Engineer: The target is FlgN, a flagellar protein from Geobacter, and the site is a mostly helical surface with a short loop. The binder is a nanobody.

Target sequence: MSMTLGDLLVDAERQSSLLLQEAEKLLRDLDIIADDELAQLLARRQEIVDWFQNFDVRLYDCMDGSPDAQAAVAKFRICQKETMERILEIDAMTVALAKGRLASIGDALAACAKEAKVLSAYGETVGGTRRHRLDSVL

Starting nanobody: QVQLQESGGGLVQAGGSLRLSCAVSGISVSRLSAYWYRQAPGKQRELVAIILRRGDTAYADSAKGRFTISRDNTKNTVYLQMDNLKPEDTAVYYCNARDEDDEYWGQGTQVTVSS

The predicted pose of the binder on its target:
């Protein structure tokens, strides 16, 4: 082990803070974020998630079993839980906004398809021939 | 040049309602995404509600079902309707808004909910 318990907990708090910052950035920029910037943001988030992948093993390896170590970890887990809950709430807001946007696009597309159906049916009725779909008729 | 001015805060009993206003000058509110934040003494500022430029809204869990963000383009104003207020809603409420380039903040308005 090259790391003290204190050093590990400071690093974990830093990683959690970065994850929160990335969640906040996506929520704020959702209207304007470009595809490549979104991909980079998600990749950075994945790196942080990966950093935590074996955290419990690393945490166990740094502990000496003392009451002080146990108290420090218990305090850290409370703060971590609070931070993760905020991240989840922010992400839920981001998803809600994204779903609202997708539904609006779907409604617009359905309206366009309905208009195309009406125009096609009208053209078929008028001519009885292959459709001469020119606004010049109207 | 762009200014945000909050109003409508005050003291209210639990279960009551308040409507906060954020008057925008120097830019059309229709070009902005707008946000309400709040900060209780000794706590971190937290996001409460969002309205995007296209009108999509989202809410923090603590606000869902009780608070409604809206805007009125003719009055150039963003609103936060707060219903069924609780003592834990006591905070300074801040209006925040963004266009593509810049971010703007109001000075805040105090909301106090007594039990």

Analyst: Every structure and binding outcome here is computed, not measured. Numbering runs sequentially along each chain, without an antibody scheme, and all mutations are in the binder.

Engineer: The first candidate puts L52W, R53Q, T57Y and Y59P in CDR2. L52 rests against target D31 and L97, R53 forms a salt bridge with D31, and T57 and Y59 graze target L97 and M93 respectively. Does this strengthen binding?

Analyst: No, predicted binding stays about the same. W52 adds contact with target L30 and a hydrogen bond to the L27 backbone, but Q53 loses the salt bridge. Gains and losses may cancel. The start remains the working design.

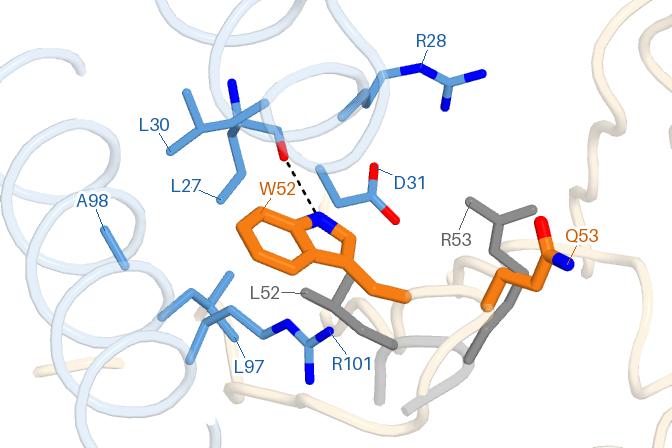
L52W and R53Q near target L27, L30, D31 and L97, with old side chains gray, new ones orange and target residues blue. Only one of the repeated predictions is pictured each time, with dashes for its possible hydrogen bonds; the description keeps to bonds found in a majority of the models.

Engineer: Binder R53, D56 and R98 form salt bridges with target D31, R101 and D29 respectively. Is a candidate with R53P, D56I and R98Y worth synthesizing for tighter binding?

Analyst: No, it is predicted to bind far worse, and no reliable pose emerges. Removing three complementary charges is a plausible cause.

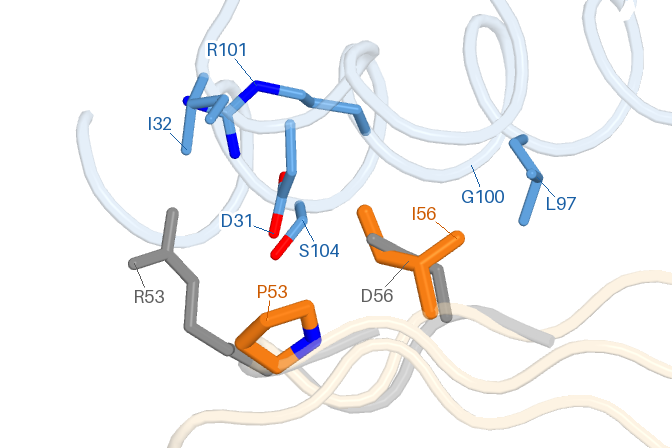
D56I and R53P near target D31 and R101.

Engineer: How does D56L alone, replacing the partner of target R101, alter recognition?

Analyst: Predicted recognition worsens, and the binder's placement becomes uncertain. Leucine is similar in size to aspartate but cannot pair with arginine, which suggests that the starting design relies on that pairing.

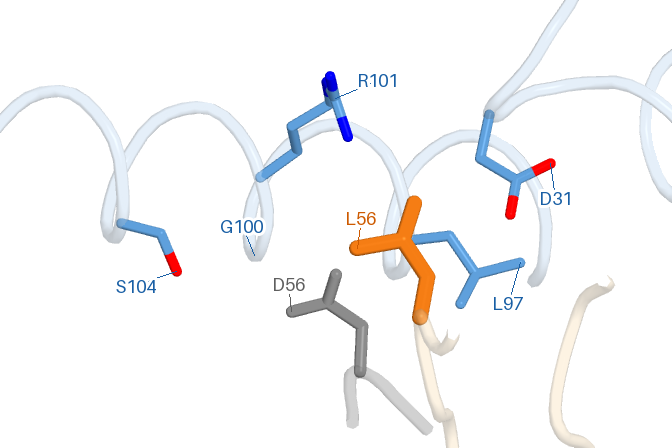
D56L beside target L97 and R101.

Engineer: R53K, D56I and E103D change the salt-bridge partners of target D31, R101 and R28. Would one anticipate weaker binding than the working design?

Analyst: Yes, weaker binding is predicted, with no dependable pose. Two mutations preserve charge, so D56I is the natural suspect given D56L, though it is not isolated.

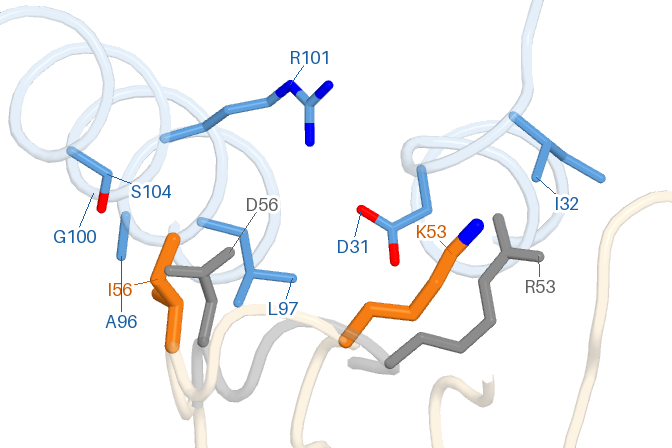
D56I and R53K near target D31, L97 and R101.

Engineer: What do R53D, D56G and Y59Q do to affinity? The old residues pair with target D31 and R101 and brush M93.

Analyst: They sharply reduce predicted affinity, leaving no trustworthy pose. D53 may repel target D31, while glycine offers R101 no charge. The start is still the working design.

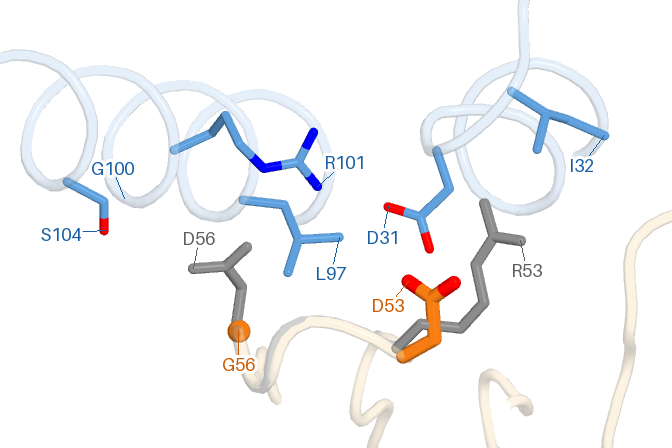
D56G and R53D laid onto the earlier pose, near target D31 and R101.

Engineer: Binder D99, in CDR3, has no consistent target contact. Does D99N strengthen binding?

Analyst: Yes, predicted binding strengthens, and D99N enters the working design. N99 only grazes target I32, but binder E100 now packs against I32, and binder I50 against target M93. Removing a negative charge may ease the approach to the acidic stretch around target D31.

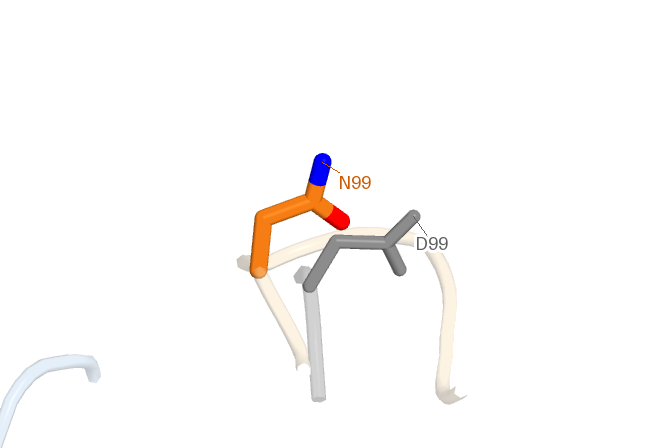
D99N, with no target residue close enough to draw.

Engineer: Next come R54K, Y59V and E103D. In the working design, R54 and E103 have no stable partners, and Y59 skims target M93. Is this candidate worth synthesizing?

Analyst: Yes, likely so: predicted binding improves, and all three carry forward. The mutated positions gain no contacts. Binder Y35 gains packing against target R28, while binder L47 loses it with target M93. These contacts do not clearly explain the gain.

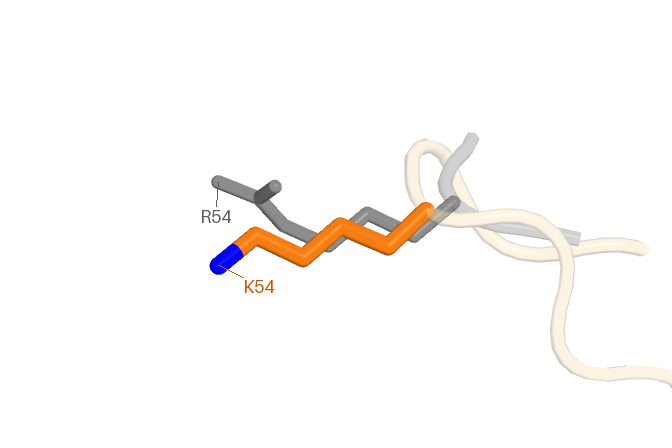
R54K, with no target residue within drawing range.

Engineer: S33, in CDR1, lies against target D31. How does S33A alter recognition?

Analyst: Predicted recognition is essentially unchanged. Alanine keeps the contact, so the hydroxyl seems dispensable here. The working design retains serine.

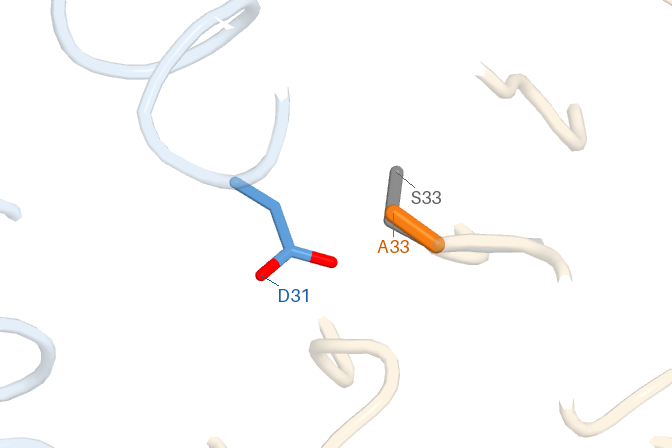
S33A beside target D31.

Engineer: Binder T57 lightly touches target L97, as N99 does target I32. Would one anticipate weaker binding from T57V with N99S?

Analyst: Yes, weaker binding is expected. S99 loses its contact, and binder S33 and R53 lose contacts with target D31. Binder D56 regains its salt bridge to target R101, absent in the working design, but that apparently cannot offset a looser hold on the loop. Neither mutation is kept.

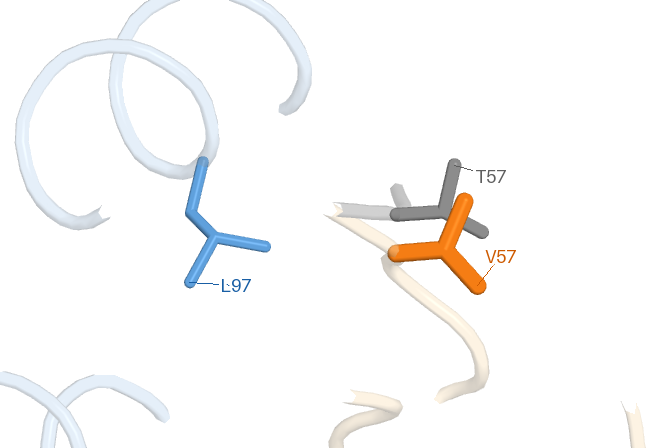
T57V beside target L97.

Engineer: What do S28T and Y35P, both in CDR1, do to affinity? Binder S28 has no steady contact, while Y35 packs against target R28 and hydrogen-bonds to its backbone.

Analyst: They raise predicted affinity and join the working design. T28 makes no lasting contact, P35 still meets target R28, and the pose shifts. Binder S33 now bonds to the R28 backbone, and binder Y37 to target E24, while some D31 and L97 contacts go. Removing the bulky tyrosine may permit this arrangement, though neither mutation is tested alone.

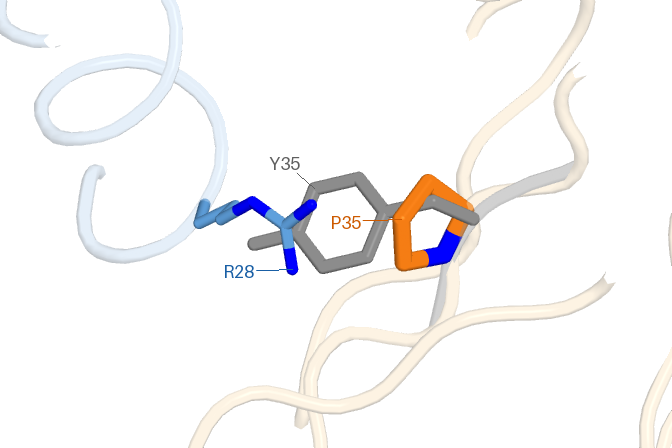
Y35P beside target R28, with the old binder laid onto the new pose.

Engineer: Binder P35 contacts target R28, I50 contacts target L27 and R28, and T57 grazes target L97. Is a candidate with P35N, I50V and T57Y worth making?

Analyst: No, it is predicted to bind worse. V50 reaches target L27, M93 and L97, but N35 disengages, and binder Y37 loses its hydrogen bonds to target E24 and R28. Dismantling the contacts around R28 probably outweighs the added hydrophobic packing.

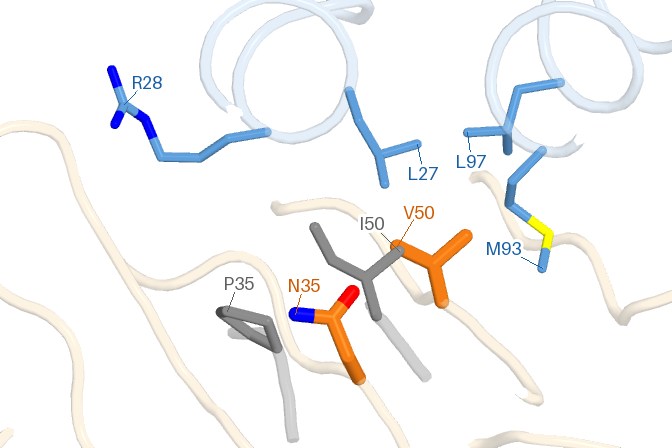
I50V and P35N with target L27, R28, M93 and L97.

Engineer: S33 now packs against target R28 and bonds to its backbone, while D56 just brushes target L97. How do S33A and D56Q alter recognition?

Analyst: Predicted recognition stays about level, so the working design stands. A33 keeps the packing without the hydrogen bond, Q56 settles against L97, and binder R98 gains a salt bridge to target E24. These changes may balance.

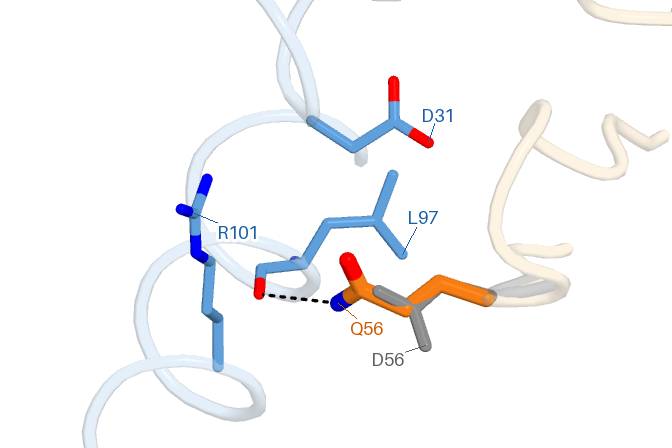
D56Q near target D31, L97 and R101.

Engineer: Would one anticipate weaker binding from D56Q alone, starting from that same light contact with target L97?

Analyst: Yes, the prediction is weaker binding. Q56 only skims target D31 and L97, and the contacts give no clear cause. The comparison suggests that S33A helps the binder accommodate glutamine.

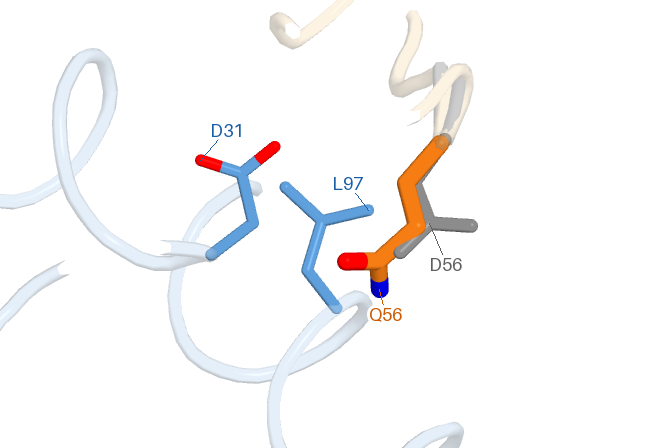
D56Q near target D31 and L97.

Engineer: What do L52F, D56E and T57L do to affinity? L52 sits against target R28, D31 and L97, and the other two graze L97.

Analyst: They greatly reduce predicted affinity, and no convincing pose remains. Three larger side chains might crowd CDR2, but size at position 52 alone is a poor explanation, since an earlier candidate tolerates tryptophan there.

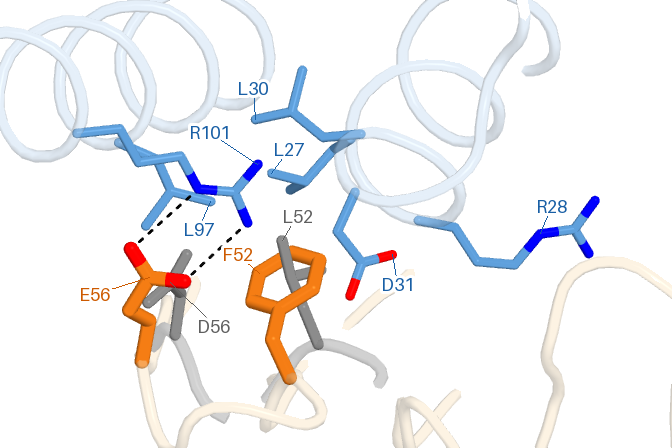
L52F and D56E near target R28, D31, L97 and R101.

Engineer: Now S33A and D56Q come with A58G and D102G. S33 bonds to the target R28 backbone, D56 grazes target L97, A58 packs against target M93 and L97, and D102 in CDR3 has no regular partner. Does this strengthen binding?

Analyst: Yes, predicted binding strengthens, and all four are kept. A33 rests on R28, and Q56 packs against L97 and hydrogen-bonds to its backbone. G58 makes only light contact and G102 no steady one, while the binder L47 backbone bonds to target E89.

Since S33A with D56Q is neutral, the gain appears to need one or both glycines. Losing a methyl at 58 may let the helix sit closer, and losing a charge at 102 may suit this acidic site.

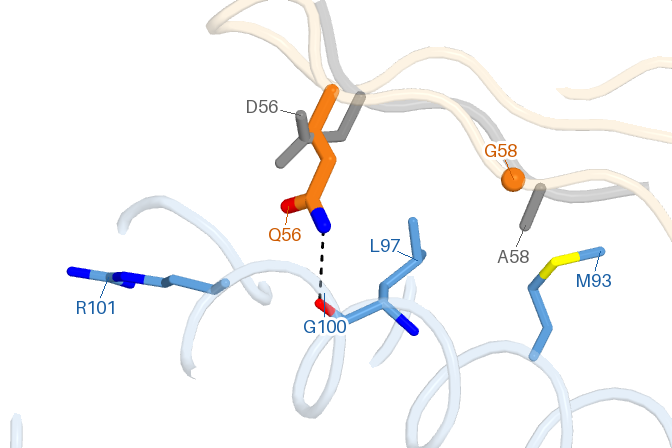
A58G and D56Q beside target M93, L97, G100 and R101.

Engineer: Which design is best overall?

Analyst: That last candidate. Its predicted binding is far better than the start's, with moderate confidence in the modelled interface. It carries S28T, S33A, Y35P, R54K, D56Q, A58G, Y59V, D99N, D102G and E103D.

Final sequence: QVQLQESGGGLVQAGGSLRLSCAVSGITVSRLAAPWYRQAPGKQRELVAIILRKGQTGVADSAKGRFTISRDNTKNTVYLQMDNLKPEDTAVYYCNARNEDGDYWGQGTQVTVSS

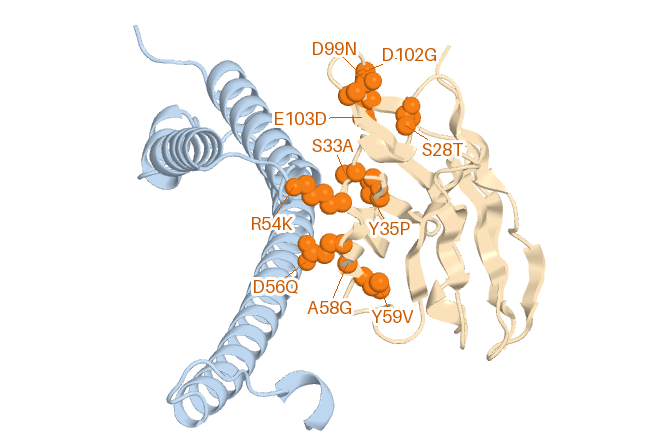
The final complex, with the target pale blue, the binder pale orange and side chains that differ from the start as orange spheres.

Engineer: What does this target want from a binder?

Analyst: The predictions favor aliphatic side chains at binder 47, 50 and 52 to cover target L27, M93 and L97. Around target R28, they favor compact A33 and P35 for packing, with Y37 and N96 supplying hydrogen bonds. Arginines at binder 53 and 98 pair with target D29 and E24, while the backbone at 53 and 54 holds target D31.

They also favor neutral asparagine at binder 99, and glutamine at 56 only in company with A33 and the new glycines. They argue against hydrophobic replacements at 56, removing several salt bridges together, and stripping away the contacts around target R28.